Nanobody design against a Streptomycetaceae peptidase inhibitor family I36 protein

Target sequence: MKSRFVRAAGVAALAAGLLTVPAYAVPTVQTADLAADTYLTNGQGTGSCPSGRLCLYRDANYNGGGSAPMLVTRSNVSYLGAYNFNDAASSYYNNTNLPAVLYEHADYAGGQLAIRSWGYGNLDSSWNDKASSLQFFS

Starting nanobody, numbered sequentially along the chain: QVQLQESGGGLVQAGGSLRLSCAASGNISSFDQVGWYRQAPGKEREFVAGINSSGTGYADSVKGRFTISRDNAKNTVYLQMNSLKPEDTAVYYCAASRLELGKDYWGQGTQVTVSS

Structure prediction before any mutation:
Amino acid sequence: MKSRFVRAAGVAALAAGLLTVPAYAVPTVQTADLAADTYLTNGQGTGSCPSGRLCLYRDANYNGGGSAPMLVTRSNVSYLGAYNFNDAASSYYNNTNLPAVLYEHADYAGGQLAIRSWGYGNLDSSWNDKASSLQFFS
Amino acid sequence: QVQLQESGGGLVQAGGSLRLSCAASGNISSFDQVGWYRQAPGKEREFVAGINSSGTGYADSVKGRFTISRDNAKNTVYLQMNSLKPEDTAVYYCAASRLELGKDYWGQGTQVTVSS
């Protein structure tokens, strides 16, 4: 599969014209990152987890101590480290209609923790900071 | 202490309908989500339908046949089950969640048996 990214750089550099948009307009991070199947963001609370997504939170209680990193996904993630989130999750909310499984190792390997559809909670000490991949099931 | 009580289960022929009720002893609108789960003998408990602030959700196996609804005035959540199949035979559980507290409240379950 080709890596296809449409980066909607702030389209601004025009080759010619009497009135020009400044050539130095900085591209903004586009909503395409939020439309991606999987992305890393900051959030706090279960309300920060969009409908149709499973969210993994860096801190316990859904980042209850303050906004912190959370991984948001609607698809399988074979390696959480691709998003700087390997071995990072402390709590979760599965705001999808599908069950999922967290795996101890990348590529859906090792110990497993099942998460029901609309399931939520803190990872206990045996699982805290250990998740490396996740997979949805139908 | 919140208690949930399911009712409306029973024996029904394939193609038939049942409506399950989940009555809460507390204020049902204080929960972030309320859902129905089911467990057939020898199988894991599976999600059936849920309602939260974003709307409703359904397992693929029941979409188009089951409808979840909430009546806050009656403190009750319903599951209307139409076009029932033998594969729908299970104990059905209501669950209500206060996500920020990490609290899940489950009913005792109601048996639904669909005969062929």

Every structure and outcome here is a computational prediction, and none has been confirmed by experiment.

1. Swapping the binder's Gly50 to Arg, in CDR2, gives a mutant that ranks far worse than the starting design. The glycine only grazes the target's Trp118, and with arginine in its place no reliable bound arrangement emerges. A long, charged side chain probably has nowhere to go so near that ring. The starting design remains the incumbent.

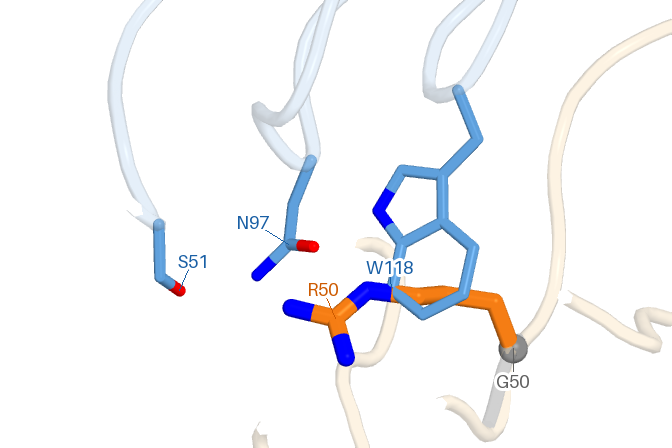
Gly50 to Arg is laid onto the earlier design's pose near the target's Ser51, Asn97 and Trp118, with the old side chain gray, the new one orange and target residues blue. Here and below, any dashes link polar atoms that lie close in one sampled model; the text counts only contacts that most of the models share.

2. With Gly102 to Asn in CDR3, predicted affinity rises. The glycine makes only glancing contact with the target's Tyr120, whereas asparagine hydrogen bonds to Asn61 and Tyr62 in a target loop and rests against the Tyr62 ring. An amide can both donate and accept hydrogen bonds, which likely suits these polar partners. This mutant becomes the incumbent.

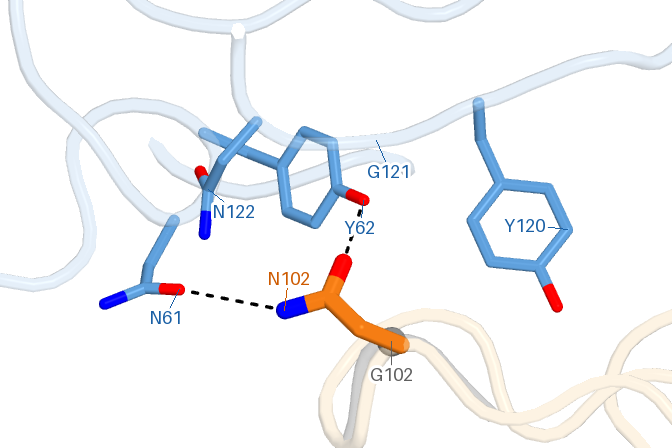
Gly102 to Asn is shown with the target's Asn61, Tyr62 and Tyr120.

3. The mutant carrying Gly55 to Leu, in CDR2, is predicted to bind more weakly. Leucine turns a faint touch on the target's Trp118 into real packing, but the binder's Asn52 loses a hydrogen bond to the target's Tyr93. The added bulk may shift the loop enough to cost more than the new contact earns. The swap is dropped.

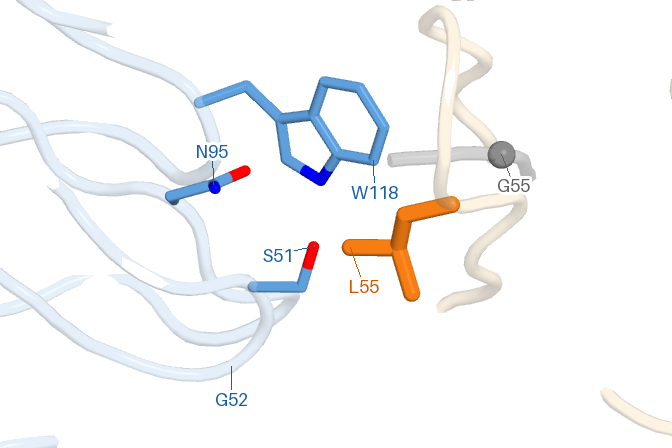
Gly55 to Leu is shown with the target's Ser51, Asn95 and Trp118.

4. Gly57 to Leu, also in CDR2, ranks far worse. The glycine just brushes the target's Asn97 and Trp118, and the leucine mutant has no dependable docked structure. Light contact here may mean that the backbone already lies too close for a large side chain, or that the loop needs glycine's flexibility. Gly57 stays.

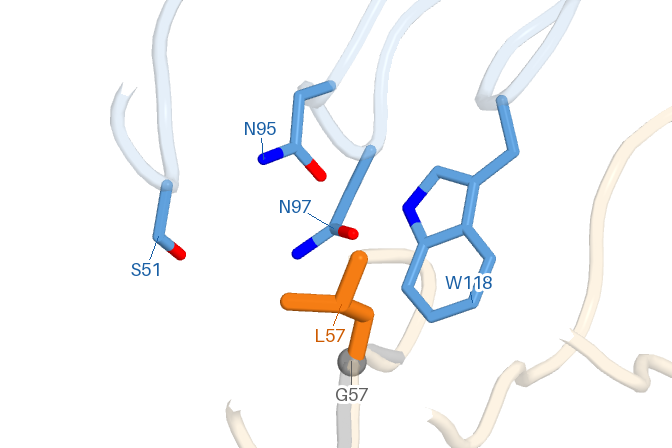
Gly57 to Leu is overlaid on the earlier pose beside the target's Asn95, Asn97 and Trp118.

5. Changing the binder's Ser97 to Asp in CDR3 raises predicted affinity. Like serine, aspartate hydrogen bonds to the target's Tyr120 and packs against it, and it adds a salt bridge to the target's Arg116. Elsewhere, the binder's Gln33 gains packing on the target's Tyr93, and its Glu100 settles against the target's Gly45 and Thr46, while its Asp104 gives up a hydrogen bond and packing with Tyr120. The benefit could come from the new charge, the reseated loop or both. Asp97 joins Asn102 in the incumbent.

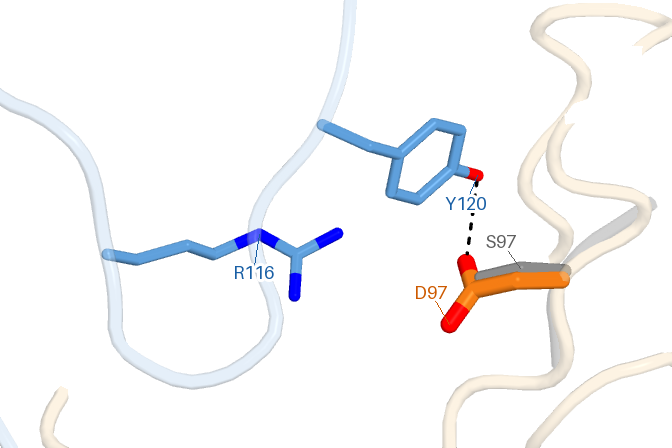
Ser97 to Asp is shown with the target's Arg116 and Tyr120.

6. Leu99 to Phe, in CDR3, is predicted to bind more weakly. Both side chains pack against the target's Thr46, Tyr93 and Tyr120, so the ring finds no new partner. Meanwhile the binder's neighboring Glu100 loses its packing on the target's Gly45 and its hydrogen bonds to the side chain and backbone of Thr46. Leucine appears to fit this site, while the larger, stiffer ring may displace the loop. Leu99 is kept.

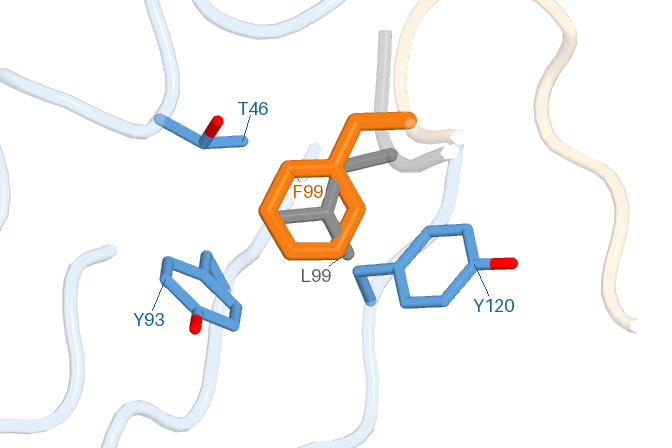
Leu99 to Phe is shown among the target's Thr46, Tyr93 and Tyr120.

7. Replacing Asp104 with Ser in CDR3 leaves predicted affinity about level. The salt bridge to the target's Arg116 disappears, while the hydrogen bond from this residue's backbone to the target's Tyr120 survives. The charge pair therefore seems to contribute little, as is common when water can compete for both partners. With nothing gained, the incumbent retains Asp104.

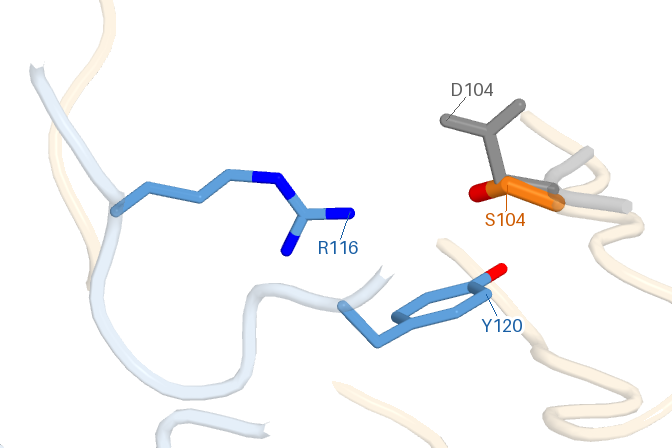
Asp104 to Ser is shown with the target's Arg116 and Tyr120.

8. With Glu100 to Tyr in CDR3, predicted affinity falls sharply. Glutamate lies against the target's Gly45, Thr46 and Tyr62 and hydrogen bonds to both the side chain and backbone of Thr46. Tyrosine holds no lasting contact, and the binder's Asn102 also loses its bond to the target's Asn61 and its packing on Tyr62. A carboxylate is a good acceptor for the short helix at Thr46, and removing that anchor probably loosens this stretch of CDR3. The swap is discarded.

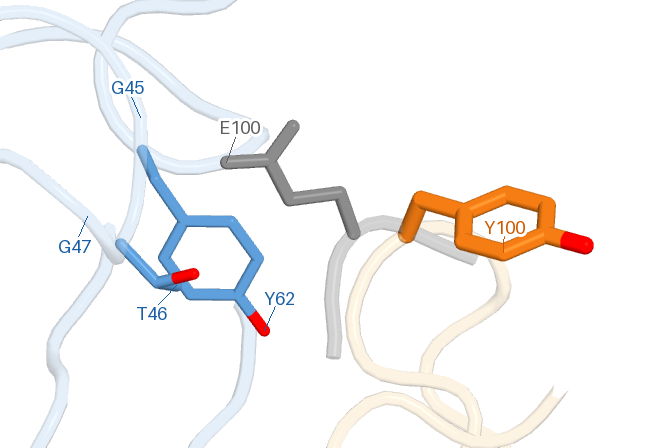
Glu100 to Tyr is shown with the target's Gly45, Thr46, Gly47 and Tyr62.

9. The Thr56 to Trp mutant, altered in CDR2, ranks about the same as the incumbent. Neither residue keeps a steady hold on the target, so even this large ring probably points away from the interface. The binder's Ser54 picks up packing on the target's Ser51 and a hydrogen bond to its Asn95, with no clear net benefit. Thr56 remains.

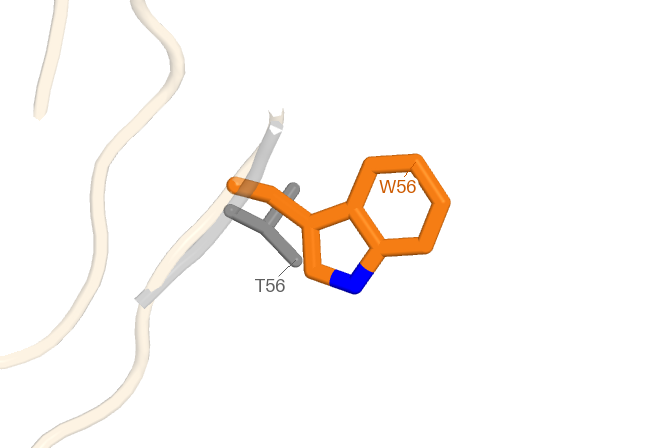
Thr56 to Trp is shown with no target residue close enough to be drawn.

10. Swapping Asn52 to Lys in CDR2 gives a mutant predicted to bind far more tightly. Both residues hydrogen bond to the target's Tyr93 and Asn95 and pack against its Trp118, so the contacts alone do not explain the gain. Lysine may reach the same partners with better geometry, laying its long carbon chain or positive charge against the indole ring. The incumbent now carries Lys52, Asp97 and Asn102.

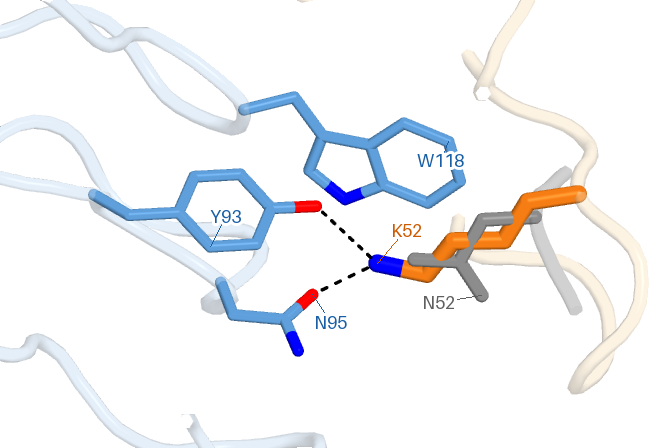
Asn52 to Lys is shown with the target's Tyr93, Asn95 and Trp118.

11. Gly50 to Pro, in CDR2, ranks far worse. Glycine's slight contact with the target's Trp118 gives way to a complex that cannot be modelled with confidence. Proline is compact and uncharged, so arginine's length and charge cannot be the whole story at this position. It may tolerate little side chain at all, though proline could also distort the backbone. The incumbent is unchanged.

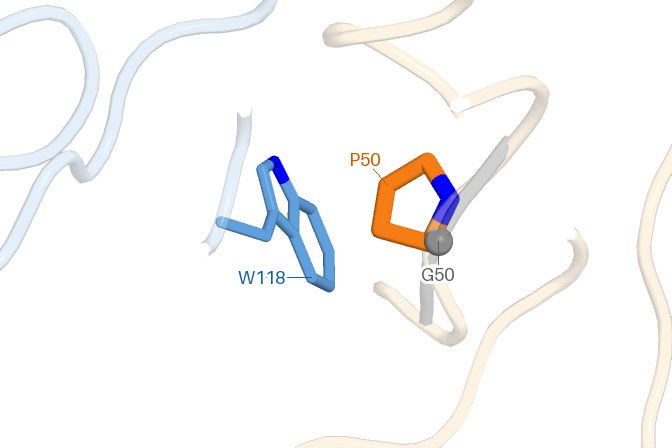
Gly50 to Pro is placed on the earlier pose next to the target's Trp118.

12. When Asn102 is swapped to Pro in CDR3, predicted affinity falls steeply. Asparagine hydrogen bonds to the target's Asn61 and Tyr62 and packs on the latter, while the proline mutant finds no convincing pose. Losing those bonds is unlikely to be the sole cause, since designs with glycine here dock without them. Proline's ring probably prevents the loop from taking the shape it needs. Asn102 stays.

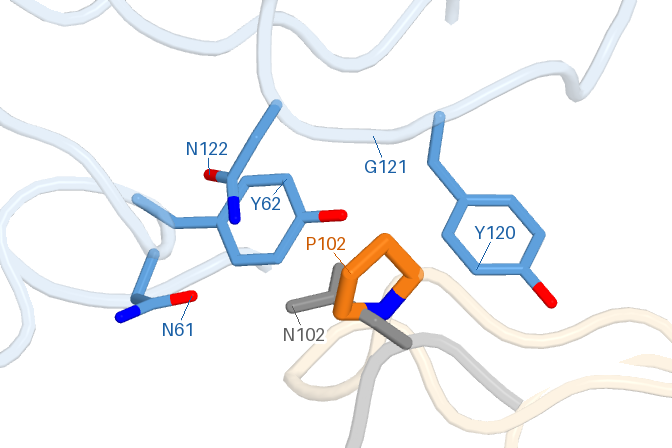
Asn102 to Pro is overlaid on the earlier pose with the target's Asn61, Tyr62 and Tyr120.

13. The Lys52 to Ser mutant, changed in CDR2, ranks far worse. Lysine bonds to the target's Tyr93 and Asn95 while lying against its Trp118, but with serine the binder has no reliable placement. Serine is polar too, yet probably too short to span these partners. The order of lysine, then asparagine, then serine suggests that reach matters here. Lys52 is retained.

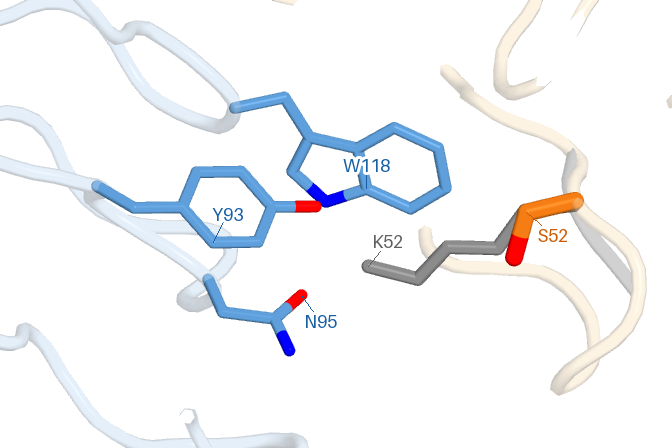
Lys52 to Ser is laid onto the earlier pose with the target's Tyr93, Asn95 and Trp118.

14. Tyr58 to Met, in CDR2, makes no clear difference to predicted affinity. Either residue hydrogen bonds to the target's Asn97 through its own backbone, which likely explains why the aromatic ring is dispensable. The incumbent keeps Tyr58.

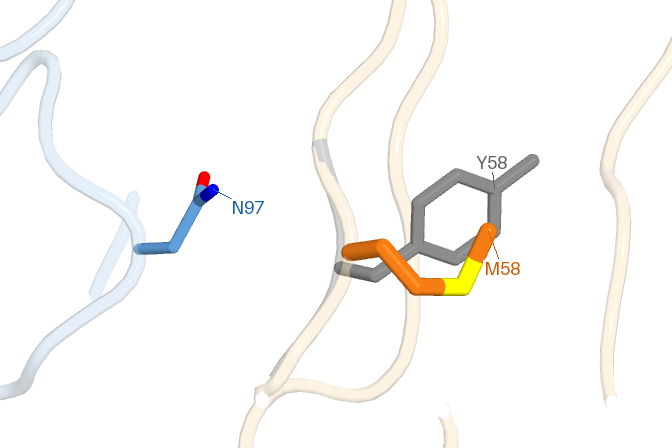
Tyr58 to Met is shown with the target's Asn97.

15. With Ile51 to Val in CDR2, the binder ranks about where it did. Both residues only skim the target's Trp118. Valine is also branched and hydrophobic, just one carbon smaller, and presumably serves the nanobody's fold equally well. The swap is not carried forward.

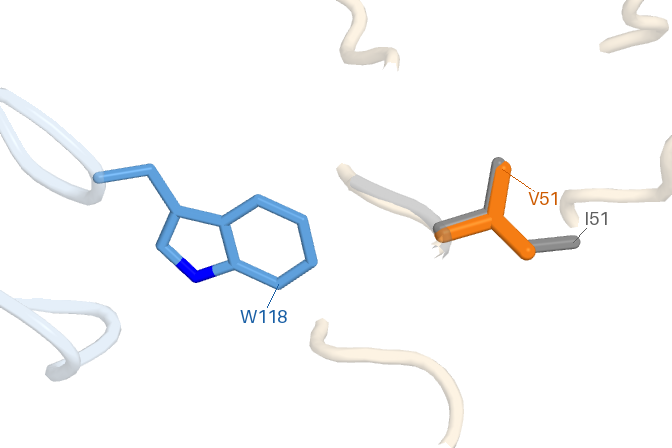
Ile51 to Val is shown near the target's Trp118.

16. Swapping Gly50 to Asp in CDR2 lowers predicted affinity greatly. Where glycine lightly touches the target's Trp118, aspartate leaves the complex without a credible pose. Positive, negative and neutral replacements now all give this result, which points to a lack of room or a backbone that needs glycine. Gly50 stays in the incumbent.

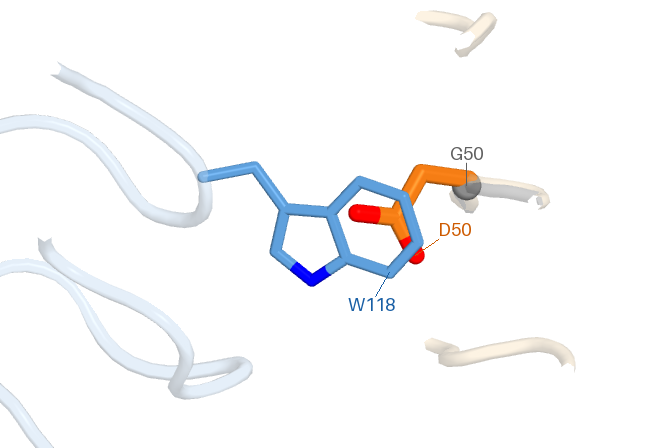
Gly50 to Asp is overlaid on the earlier pose beside the target's Trp118.

17. The binder with Asp97 to Phe in CDR3 is predicted to bind far more weakly. In the incumbent, aspartate packs against the target's Tyr120 and hydrogen bonds to it, and phenylalanine keeps only the packing. The losses spread: the binder's framework Tyr37 lets go of the target's Ser117 backbone, and the binder's Phe47 and Tyr58 lose their packing and backbone bond, respectively, with the target's Asn97. The ring may wedge the two surfaces apart. The swap is dropped.

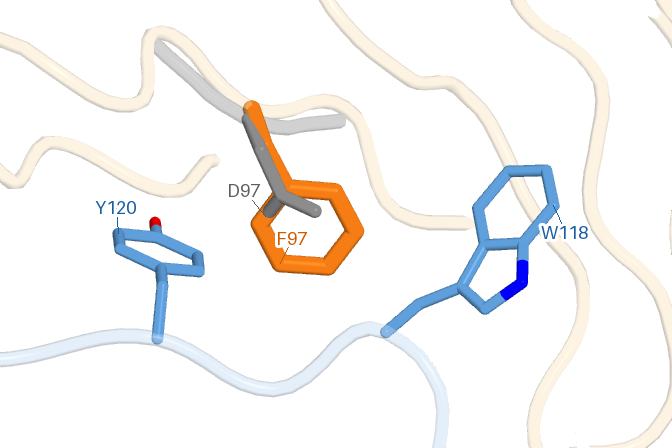
Asp97 to Phe is shown with the target's Trp118 and Tyr120.

18. Asp97 to Glu, in CDR3, ranks worse. Glutamate still packs on the target's Tyr120 but loses the hydrogen bond to it, forming instead a salt bridge with the target's Arg116 that aspartate no longer shows in the incumbent. The binder's Tyr37 loses its bond to the target's Ser117 backbone, and its Asp104 loses the backbone bond to Tyr120. Charge alone is evidently not enough, and one extra carbon seems to upset a close fit. Asp97 is kept.

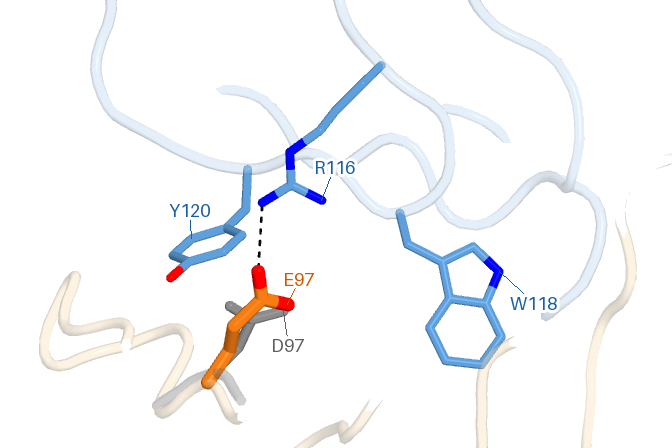
Asp97 to Glu is shown with the target's Arg116, Trp118 and Tyr120.

The best design overall combines Gly102 to Asn, Ser97 to Asp and Asn52 to Lys. It ranks far better than the start, and its interface is predicted with confidence.

Final nanobody: QVQLQESGGGLVQAGGSLRLSCAASGNISSFDQVGWYRQAPGKEREFVAGIKSSGTGYADSVKGRFTISRDNAKNTVYLQMNSLKPEDTAVYYCAADRLELNKDYWGQGTQVTVSS

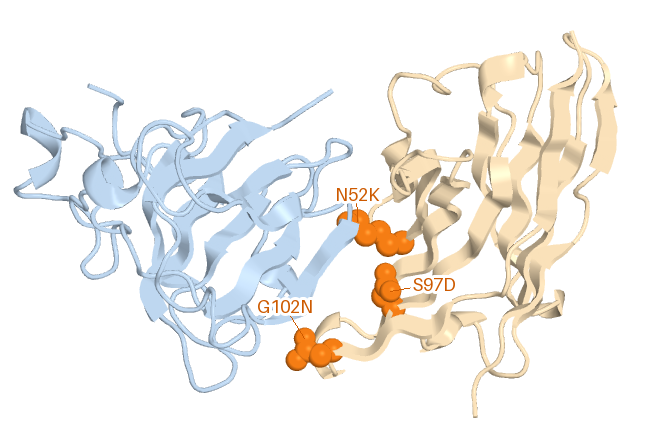
The whole final complex is shown with the target pale blue, the binder pale orange and the side chains that differ from the start as orange spheres.

The predictions favor a binder that covers the target's strand residues Tyr93, Trp118 and Tyr120 and fastens to the loops around them. On the CDR2 side, they favor a long polar side chain at binder position 52, with lysine the best tried, to bond to the target's Tyr93 and Asn95 and lie on Trp118. The binder's Gln33 also engages the target's Tyr93 and Trp118, and its framework Tyr37 and Phe47 cover the target's Asn97 and Arg116 to Trp118, though these three binder positions are untested.

In CDR3, the predictions favor a short acid at position 97 that hydrogen bonds to the target's Tyr120, and leucine at 99 against the target's Thr46, Tyr93 and Tyr120. They also favor glutamate at 100 to grip the target's Thr46, and asparagine at 102 for the target's Asn61 and Tyr62. Binder positions 58, 103 and 104 bond through their backbones, and the swaps tried at 51, 56, 58 and 104 make little difference.

The predictions argue against replacing the binder's glycines at 50, 55 and 57, all close to the target's Trp118. They also disfavor serine at binder position 52, proline at 102, glutamate at 97, and aromatic rings at 97, 99 or 100. A salt bridge to the target's Arg116 appears optional and not worth pursuing at the expense of the hydrogen bonds to Tyr120.